# Fitting a nanobody to the helical face of Mmar10_0052

How does a binder grip a surface where small nonpolar patches lie among charged and polar side chains? This site on Mmar10_0052, a UPF0235 protein from Alphaproteobacteria, poses that problem. Its helices display alanines and a proline amid arginines, glutamines and acidic residues, and a loop glycine leaves backbone exposed. Covering the nonpolar patches can also strip water from their polar neighbors, at an energetic cost.

Target sequence: MISVSSDAIAVQVRLAPGASRDCLAGSQADAAERHYLVARVRAIPEKGKANAALIALLARQLGIPKRDIDVIRGATSRMKTVRISANGPEQDRIVAQLEAFADERTPD

Starting nanobody (VHH, 116 residues): EVQLVESGGGLVQPGRSLTLSCAASGFISDLWFLGWYRQAPGKQRELVAAIFGERTNYADSVKGRFTISRDNAKNSIYLQMNSLRPEDTALYYCAAAMYYDRDYYWGQGTQVTVSS

Predicted starting complex, target first:
Amino acid sequence: MISVSSDAIAVQVRLAPGASRDCLAGSQADAAERHYLVARVRAIPEKGKANAALIALLARQLGIPKRDIDVIRGATSRMKTVRISANGPEQDRIVAQLEAFADERTPD
Amino acid sequence: EVQLVESGGGLVQPGRSLTLSCAASGFISDLWFLGWYRQAPGKQRELVAAIFGERTNYADSVKGRFTISRDNAKNSIYLQMNSLRPEDTALYYCAAAMYYDRDYYWGQGTQVTVSS
Repeated sequence: MISVSSDAIAVQVRLAPGASRDCLAGSQADAAERHYLVARVRAIPEKGKANAALIALLARQLGIPKRDIDVIRGATSRMKTVRISANGPEQDRIVAQLEAFADERTPD
Repeated sequence: EVQLVESGGGLVQPGRSLTLSCAASGFISDLWFLGWYRQAPGKQRELVAAIFGERTNYADSVKGRFTISRDNAKNSIYLQMNSLRPEDTALYYCAAAMYYDRDYYWGQGTQVTVSS
């Protein structure tokens, strides 16, 4: 779900567009027990609106600028890889925040 | 501006407990992130315990042994460290950040040494 390099964090996200509210909603596992952070956004999935809403949601929840958050895989898919630019102590903080959001809801 | 001052470090034997305290000059209820980092000589700084919102997180190496807490009335952050091991030896720093603030407020650190 979360992988870390020297200057970035990659997180696997399942995006649910057209939701009633924007929120991070824990994690889910697929049939192969791969875990995804669940994100709900009100934005409809057209012309990058859902991706922009996902970036804004993550920026708000993590307390970091939008410019440090990119969707690097799955731009037209619900299953996305998001890259967050971070290093040093901030990288550790952001990983801890993502882990806590993932624990908010158990998929079973 | 927030200023942080740690206390409670010292020399202890393995298996013992310590409580670290971090006194803040500003209201900690206004802070988005509150955490304890540690750094041993020659090693990378490590986040060991954190509060953000109503959630906590711990490094795997300290889960079940360390507990972070805050007391907004005393404007203080605590780290309860139980079952201390020699590998917990480090300089421990209290850290805090405002929402959207990429700059951290840091204390000067308090040394914890676990040795027989």

All structures and binding effects here are computed, not measured. Residues are numbered sequentially along each chain, without an antibody numbering scheme. Every mutation is in the binder, and each mutant is compared with the template, the best design so far.

## 1. Y104V

Once Y104V is introduced, the predicted interaction with the target weakens. In the template, Y104 of CDR3 lies against target P89, E90 and R93 and hydrogen-bonds to R93. The valine mutant cannot be placed reliably on the target, so no contacts are available to explain the decline. Tyrosine stays.

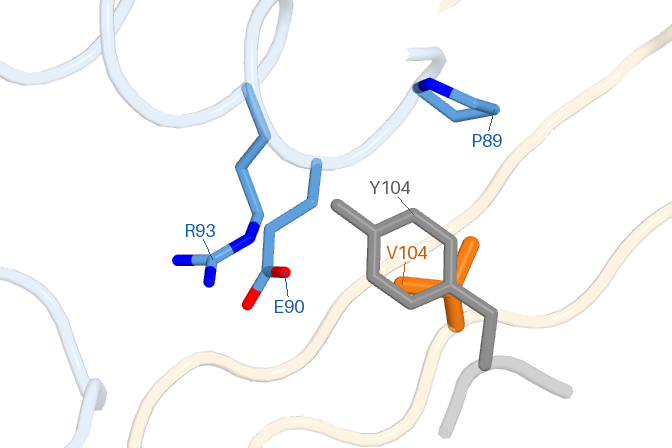
Y104V beside target P89, E90 and R93, with the old side chain gray, the new one orange and target residues blue. Here and below, any dashes link polar atoms that lie close in one sampled model; the description keeps to bonds found in a majority of the models.

## 2. N57W

Set against the template, the N57W mutant shows superior predicted binding. N57, in CDR2, touches target A96. Tryptophan keeps that contact and adds a hydrogen bond to target E99, while binder W32 gains contact with target Q97. The larger, less polar side chain plausibly makes a better cover for the alanine's methyl group. N57W is carried forward.

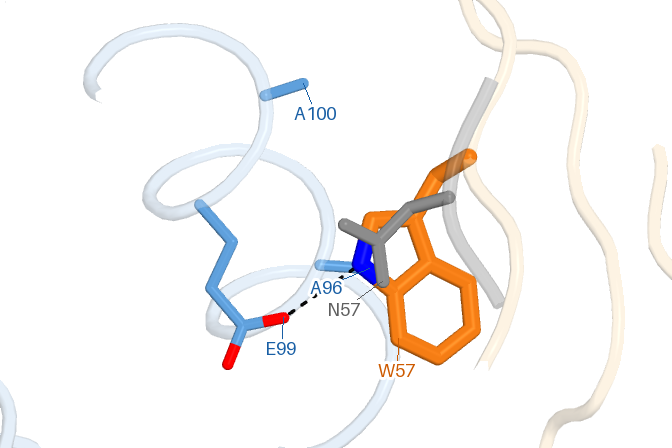
N57W with target A96, E99 and A100.

## 3. W57I

The W57I mutant's computed affinity seems about the same as the template's. Isoleucine still meets target A96 but cannot hydrogen-bond to E99, and several contacts shift elsewhere. The hydrogen bond therefore looks dispensable, and the useful feature may be the nonpolar bulk that tryptophan and isoleucine share. The template keeps W57.

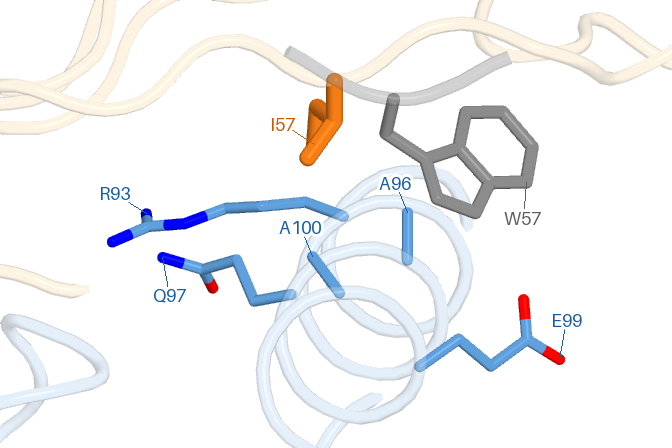
W57I with target R93, A96, Q97, E99 and A100.

## 4. Y100H

In silico, the Y100H mutant's affinity is on par with the template's. Y100, in CDR3, rests against target G63 and I64, and its backbone hydrogen-bonds to that of G63. Histidine gives up I64 but preserves both interactions with the glycine. A bond between backbones needs no particular side chain, which may help explain the tolerance. The mutation is not kept.

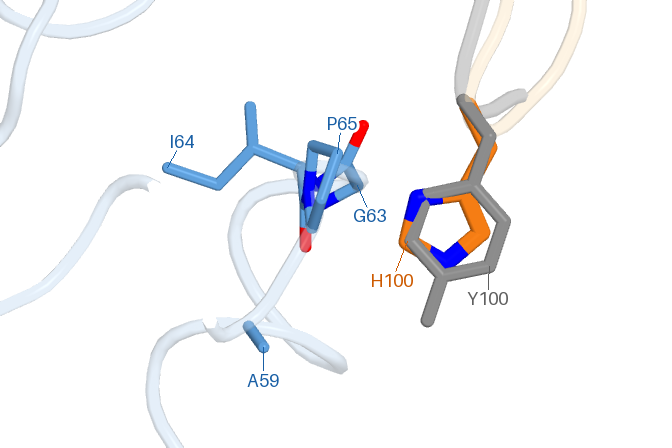
Y100H near target A59, G63, I64 and P65.

## 5. W32Y

With W32Y in place, the modelled interaction persists essentially unaltered. W32, in CDR1, leans on target L62 and Q97. Tyrosine instead forms hydrogen bonds to target Q97 and the backbone of Q61. Polar bonding apparently makes up for the lost packing, so this patch accepts either aromatic residue. W32 remains.

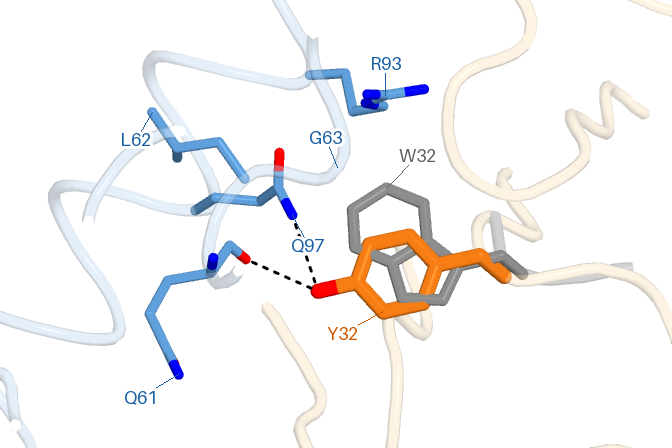
W32Y among target Q61, L62, G63, R93 and Q97.

## 6. Y100F

When the Y100F mutant is compared with the template, its predicted binding is indistinguishable. Phenylalanine retains the contacts with target G63 and I64, including the backbone hydrogen bond, although binder Y104 loses touch with target P89. The mutation removes only a hydroxyl group, which thus appears to contribute little. The template is unchanged.

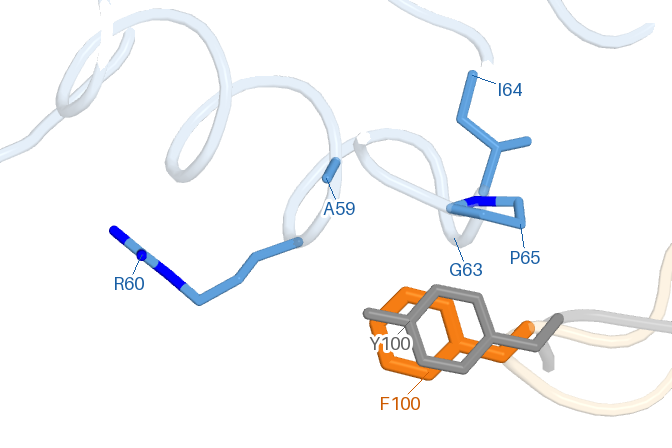
Y100F with target A59, R60, G63, I64 and P65.

## 7. F52M

The F52M mutant's predicted affinity is lower than the template's. Both side chains at this CDR2 position contact target A96 and Q97, so the visible losses lie elsewhere. Binder Y37 loses its packing against target P89 and its hydrogen bond to that residue's backbone, and binder Y100 loses its backbone bond to target G63. A rigid ring may seat the whole nanobody better than flexible methionine does. F52 is retained.

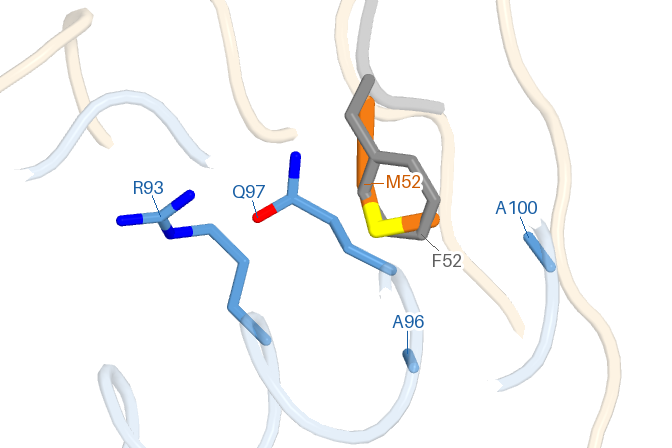
F52M beside target R93, A96, Q97 and A100.

## 8. R55Q

In silico, the R55Q mutant's affinity declines relative to the template's. R55, in CDR2, lies against target F101 and forms a salt bridge with target E104. Glutamine reaches the same partners but offers the glutamate only a neutral hydrogen bond. This suggests that the positive charge itself matters, and R55 stays.

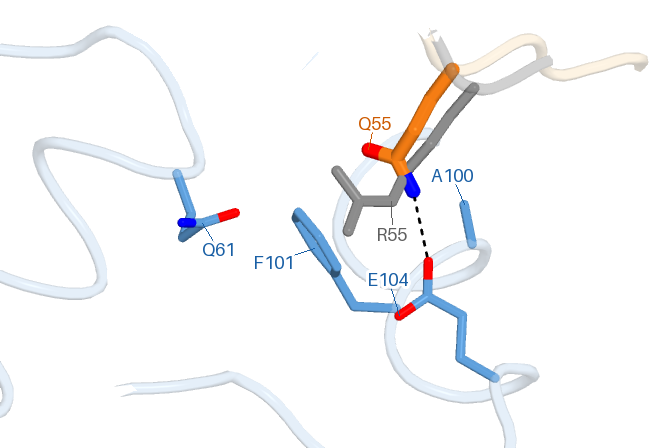
R55Q with target Q61, A100, F101 and E104.

## 9. Y104P

Once Y104P is introduced, the predicted interaction holds at about the same strength. Tyrosine's packing against target P89 and R93 and its hydrogen bond to R93 disappear, and proline makes no lasting contact. Binder W32 and Y100 also lose contacts, while binder R102 gains one with target I64.

The contacts do not explain why proline is tolerated when valine, on an earlier template, is not. Proline's restricted backbone may compensate by shaping CDR3. Y104 stays in the template.

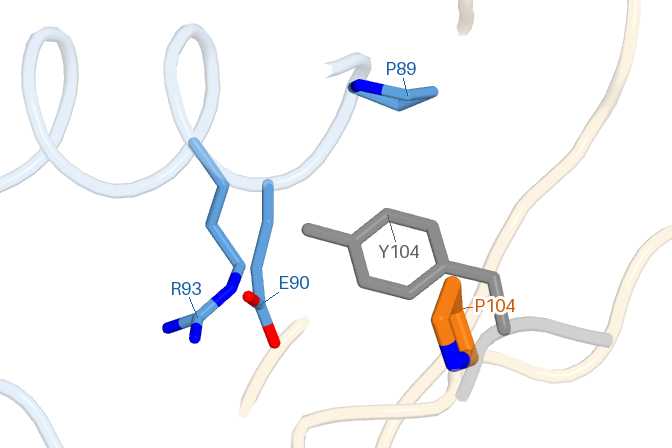
Y104P near target P89, E90 and R93.

## 10. F33E

Set against the template, the F33E mutant has inferior computed binding. F33, in CDR1, rests on target R93. Glutamate still touches that arginine but forms no salt bridge, and binder W32 loses contact with target Q97. Opposite charges do not guarantee a gain: a carboxylate is costly to take out of water, and a ring probably fits better along the arginine. F33 is kept.

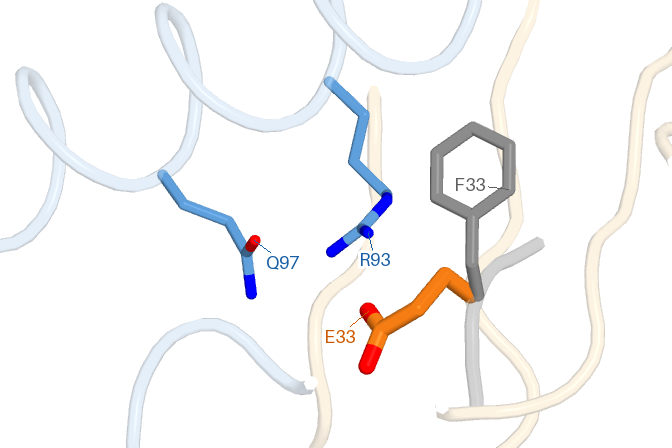
F33E beside target R93 and Q97.

## 11. Y104F

The Y104F mutant's modelled affinity comes out higher than the template's. Phenylalanine forfeits the hydrogen bond to target R93, keeps the packing against P89 and R93, and also touches target E90. Binder W32 gains contact with target G63. Without a hydroxyl to accommodate, the ring may settle more comfortably against the helix. Y104F joins N57W in the template.

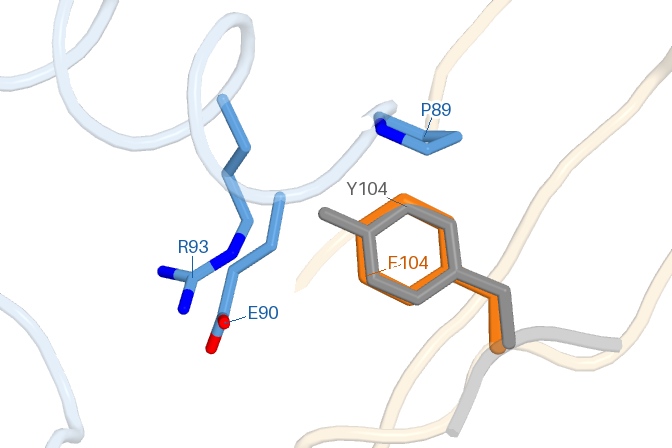
Y104F with target P89, E90 and R93.

## 12. Y100R

In silico, the Y100R mutant's affinity improves on the template's. Tyrosine here touches target G63 and I64, whereas arginine touches only G63, so the contacts do not account for the gain. Longer-range attraction to acidic target residues is possible, but no new salt bridge appears. Y100R is carried forward.

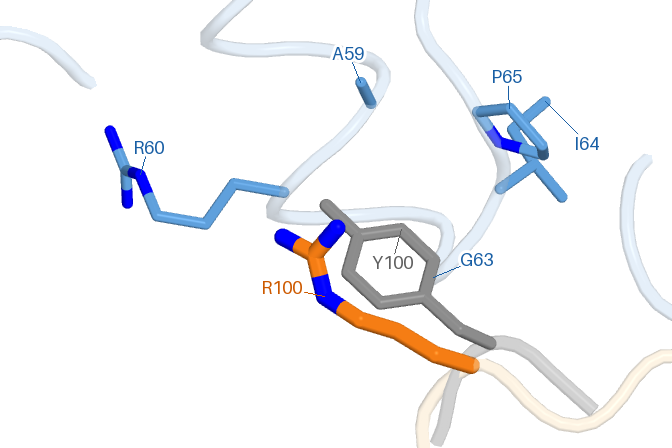
Y100R near target A59, R60, G63, I64 and P65.

## 13. R102N

Once R102N is introduced, the predicted interaction weakens sharply. R102, in CDR3, forms salt bridges with target D68 and E90, hydrogen-bonds to the backbone of S85, and lies against I64, P65 and E90. Asparagine keeps only a contact with E90. Binder W32 also loses target R93 and Q97, although binder R100 gains a backbone bond to target G63. The short amide seems to surrender arginine's network without supplying enough in return. The mutation is dropped.

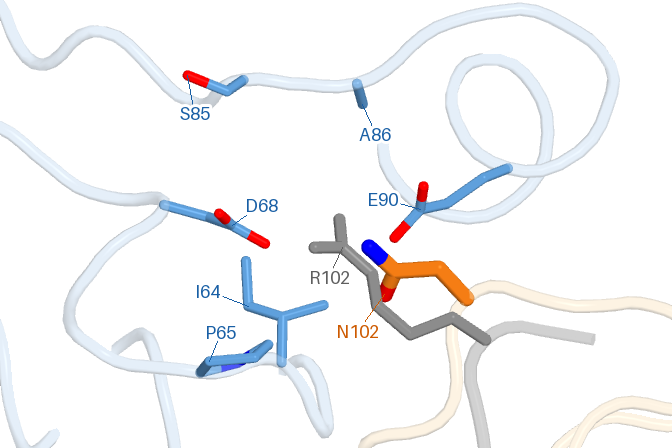
R102N among target I64, P65, D68, S85, A86 and E90.

## 14. R102P

Compared with the template, the R102P mutant shows superior predicted binding. Proline also abandons arginine's network and only grazes target E90. Elsewhere, binder F33 gains target Q97, framework residue Y37 trades target P89 for packing and a hydrogen bond with target D92, and binder F52 loses target A96.

Lost salt bridges alone therefore cannot explain the asparagine result. Proline may hold CDR3 in a favorable shape, where arginine might anchor it through contacts and asparagine does neither. R102P enters the template.

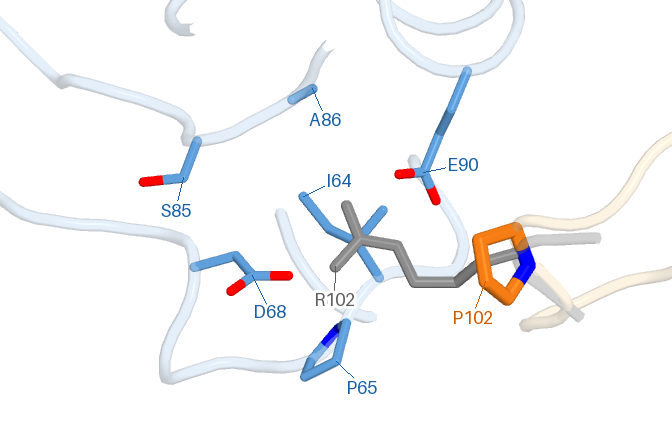
R102P among target I64, P65, D68, S85, A86 and E90.

## 15. F33D

The F33D mutant's predicted affinity is far lower than the template's. F33 now lies against both target R93 and Q97. The aspartate mutant yields no trustworthy binding geometry, so its contacts are unknown. Taken with F33E, the result suggests that a carboxylate is a poor substitute for the ring. The template stands.

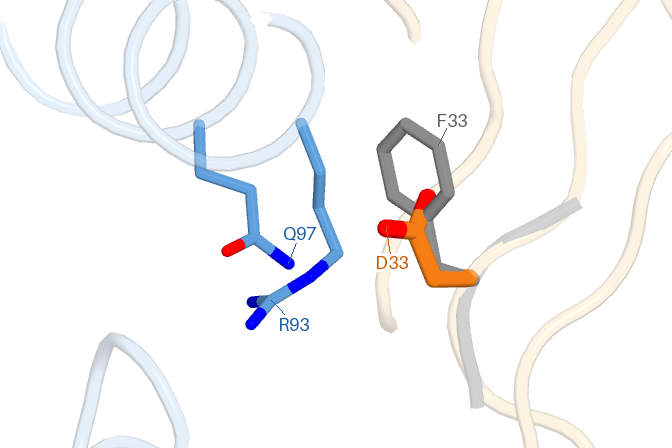
F33D, laid onto the template's pose, with target R93 and Q97.

## 16. F33M

In silico, the F33M mutant's affinity falls far below the template's. Methionine keeps target R93 but loses Q97. Binder W32 gains hydrogen bonds to target Q97 and the L62 backbone, and binder F52 regains target A96. In CDR3, however, Y99 loses its bond to the backbone of target R60, and R100 leaves target G63. Nonpolar character alone appears insufficient, and all the replacements tried here point to a need for the flat ring. F33 stays.

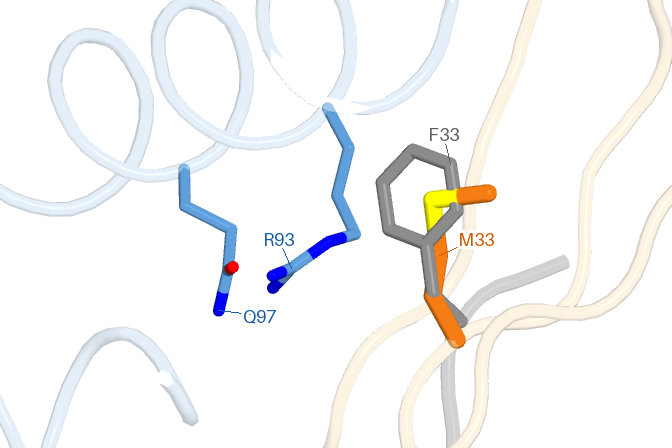
F33M beside target R93 and Q97.

## What this target wants from a binder

The best design carries N57W+Y100R+R102P+Y104F and is predicted to bind far better than the starting nanobody, with a confidently modelled interface.

Final sequence: EVQLVESGGGLVQPGRSLTLSCAASGFISDLWFLGWYRQAPGKQRELVAAIFGERTWYADSVKGRFTISRDNAKNSIYLQMNSLRPEDTALYYCAAAMYRDPDFYWGQGTQVTVSS

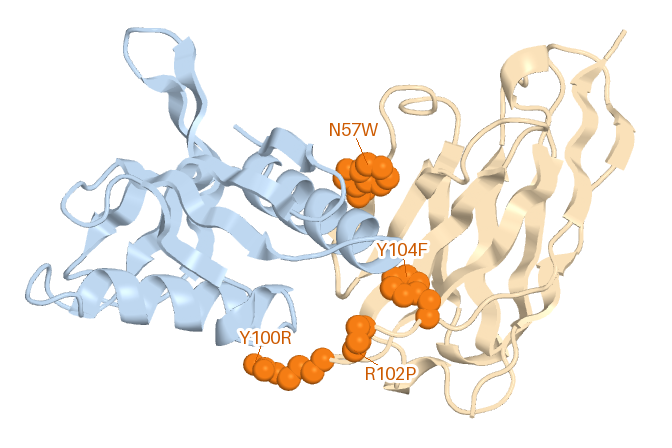
The whole final complex, with the target pale blue, the binder pale orange and side chains that differ from the start as orange spheres.

The predictions favor aromatic side chains along the target helix running from P89 to F101. Phenylalanine is preferred at binder position 33 against target R93 and Q97, at 52 against Q97 and A100, and at 104 against P89, E90 and R93. Binder position 57 favors nonpolar bulk, tryptophan or isoleucine, over target A96, while 55 favors arginine paired with target E104.

Near the target's G63 loop, binder position 32 accepts tryptophan or tyrosine, and 100 is tolerant, with arginine ranking best. At binder position 102, proline leads arginine despite making almost no contact. Binder Y37 and L47 on target D92, W106 on target P89, and Y99 on target R60 and G63 complete the interface, though their preferences are untested.

The predictions disfavor acidic residues or methionine at binder position 33, methionine at 52, glutamine at 55, asparagine at 102 and valine at 104.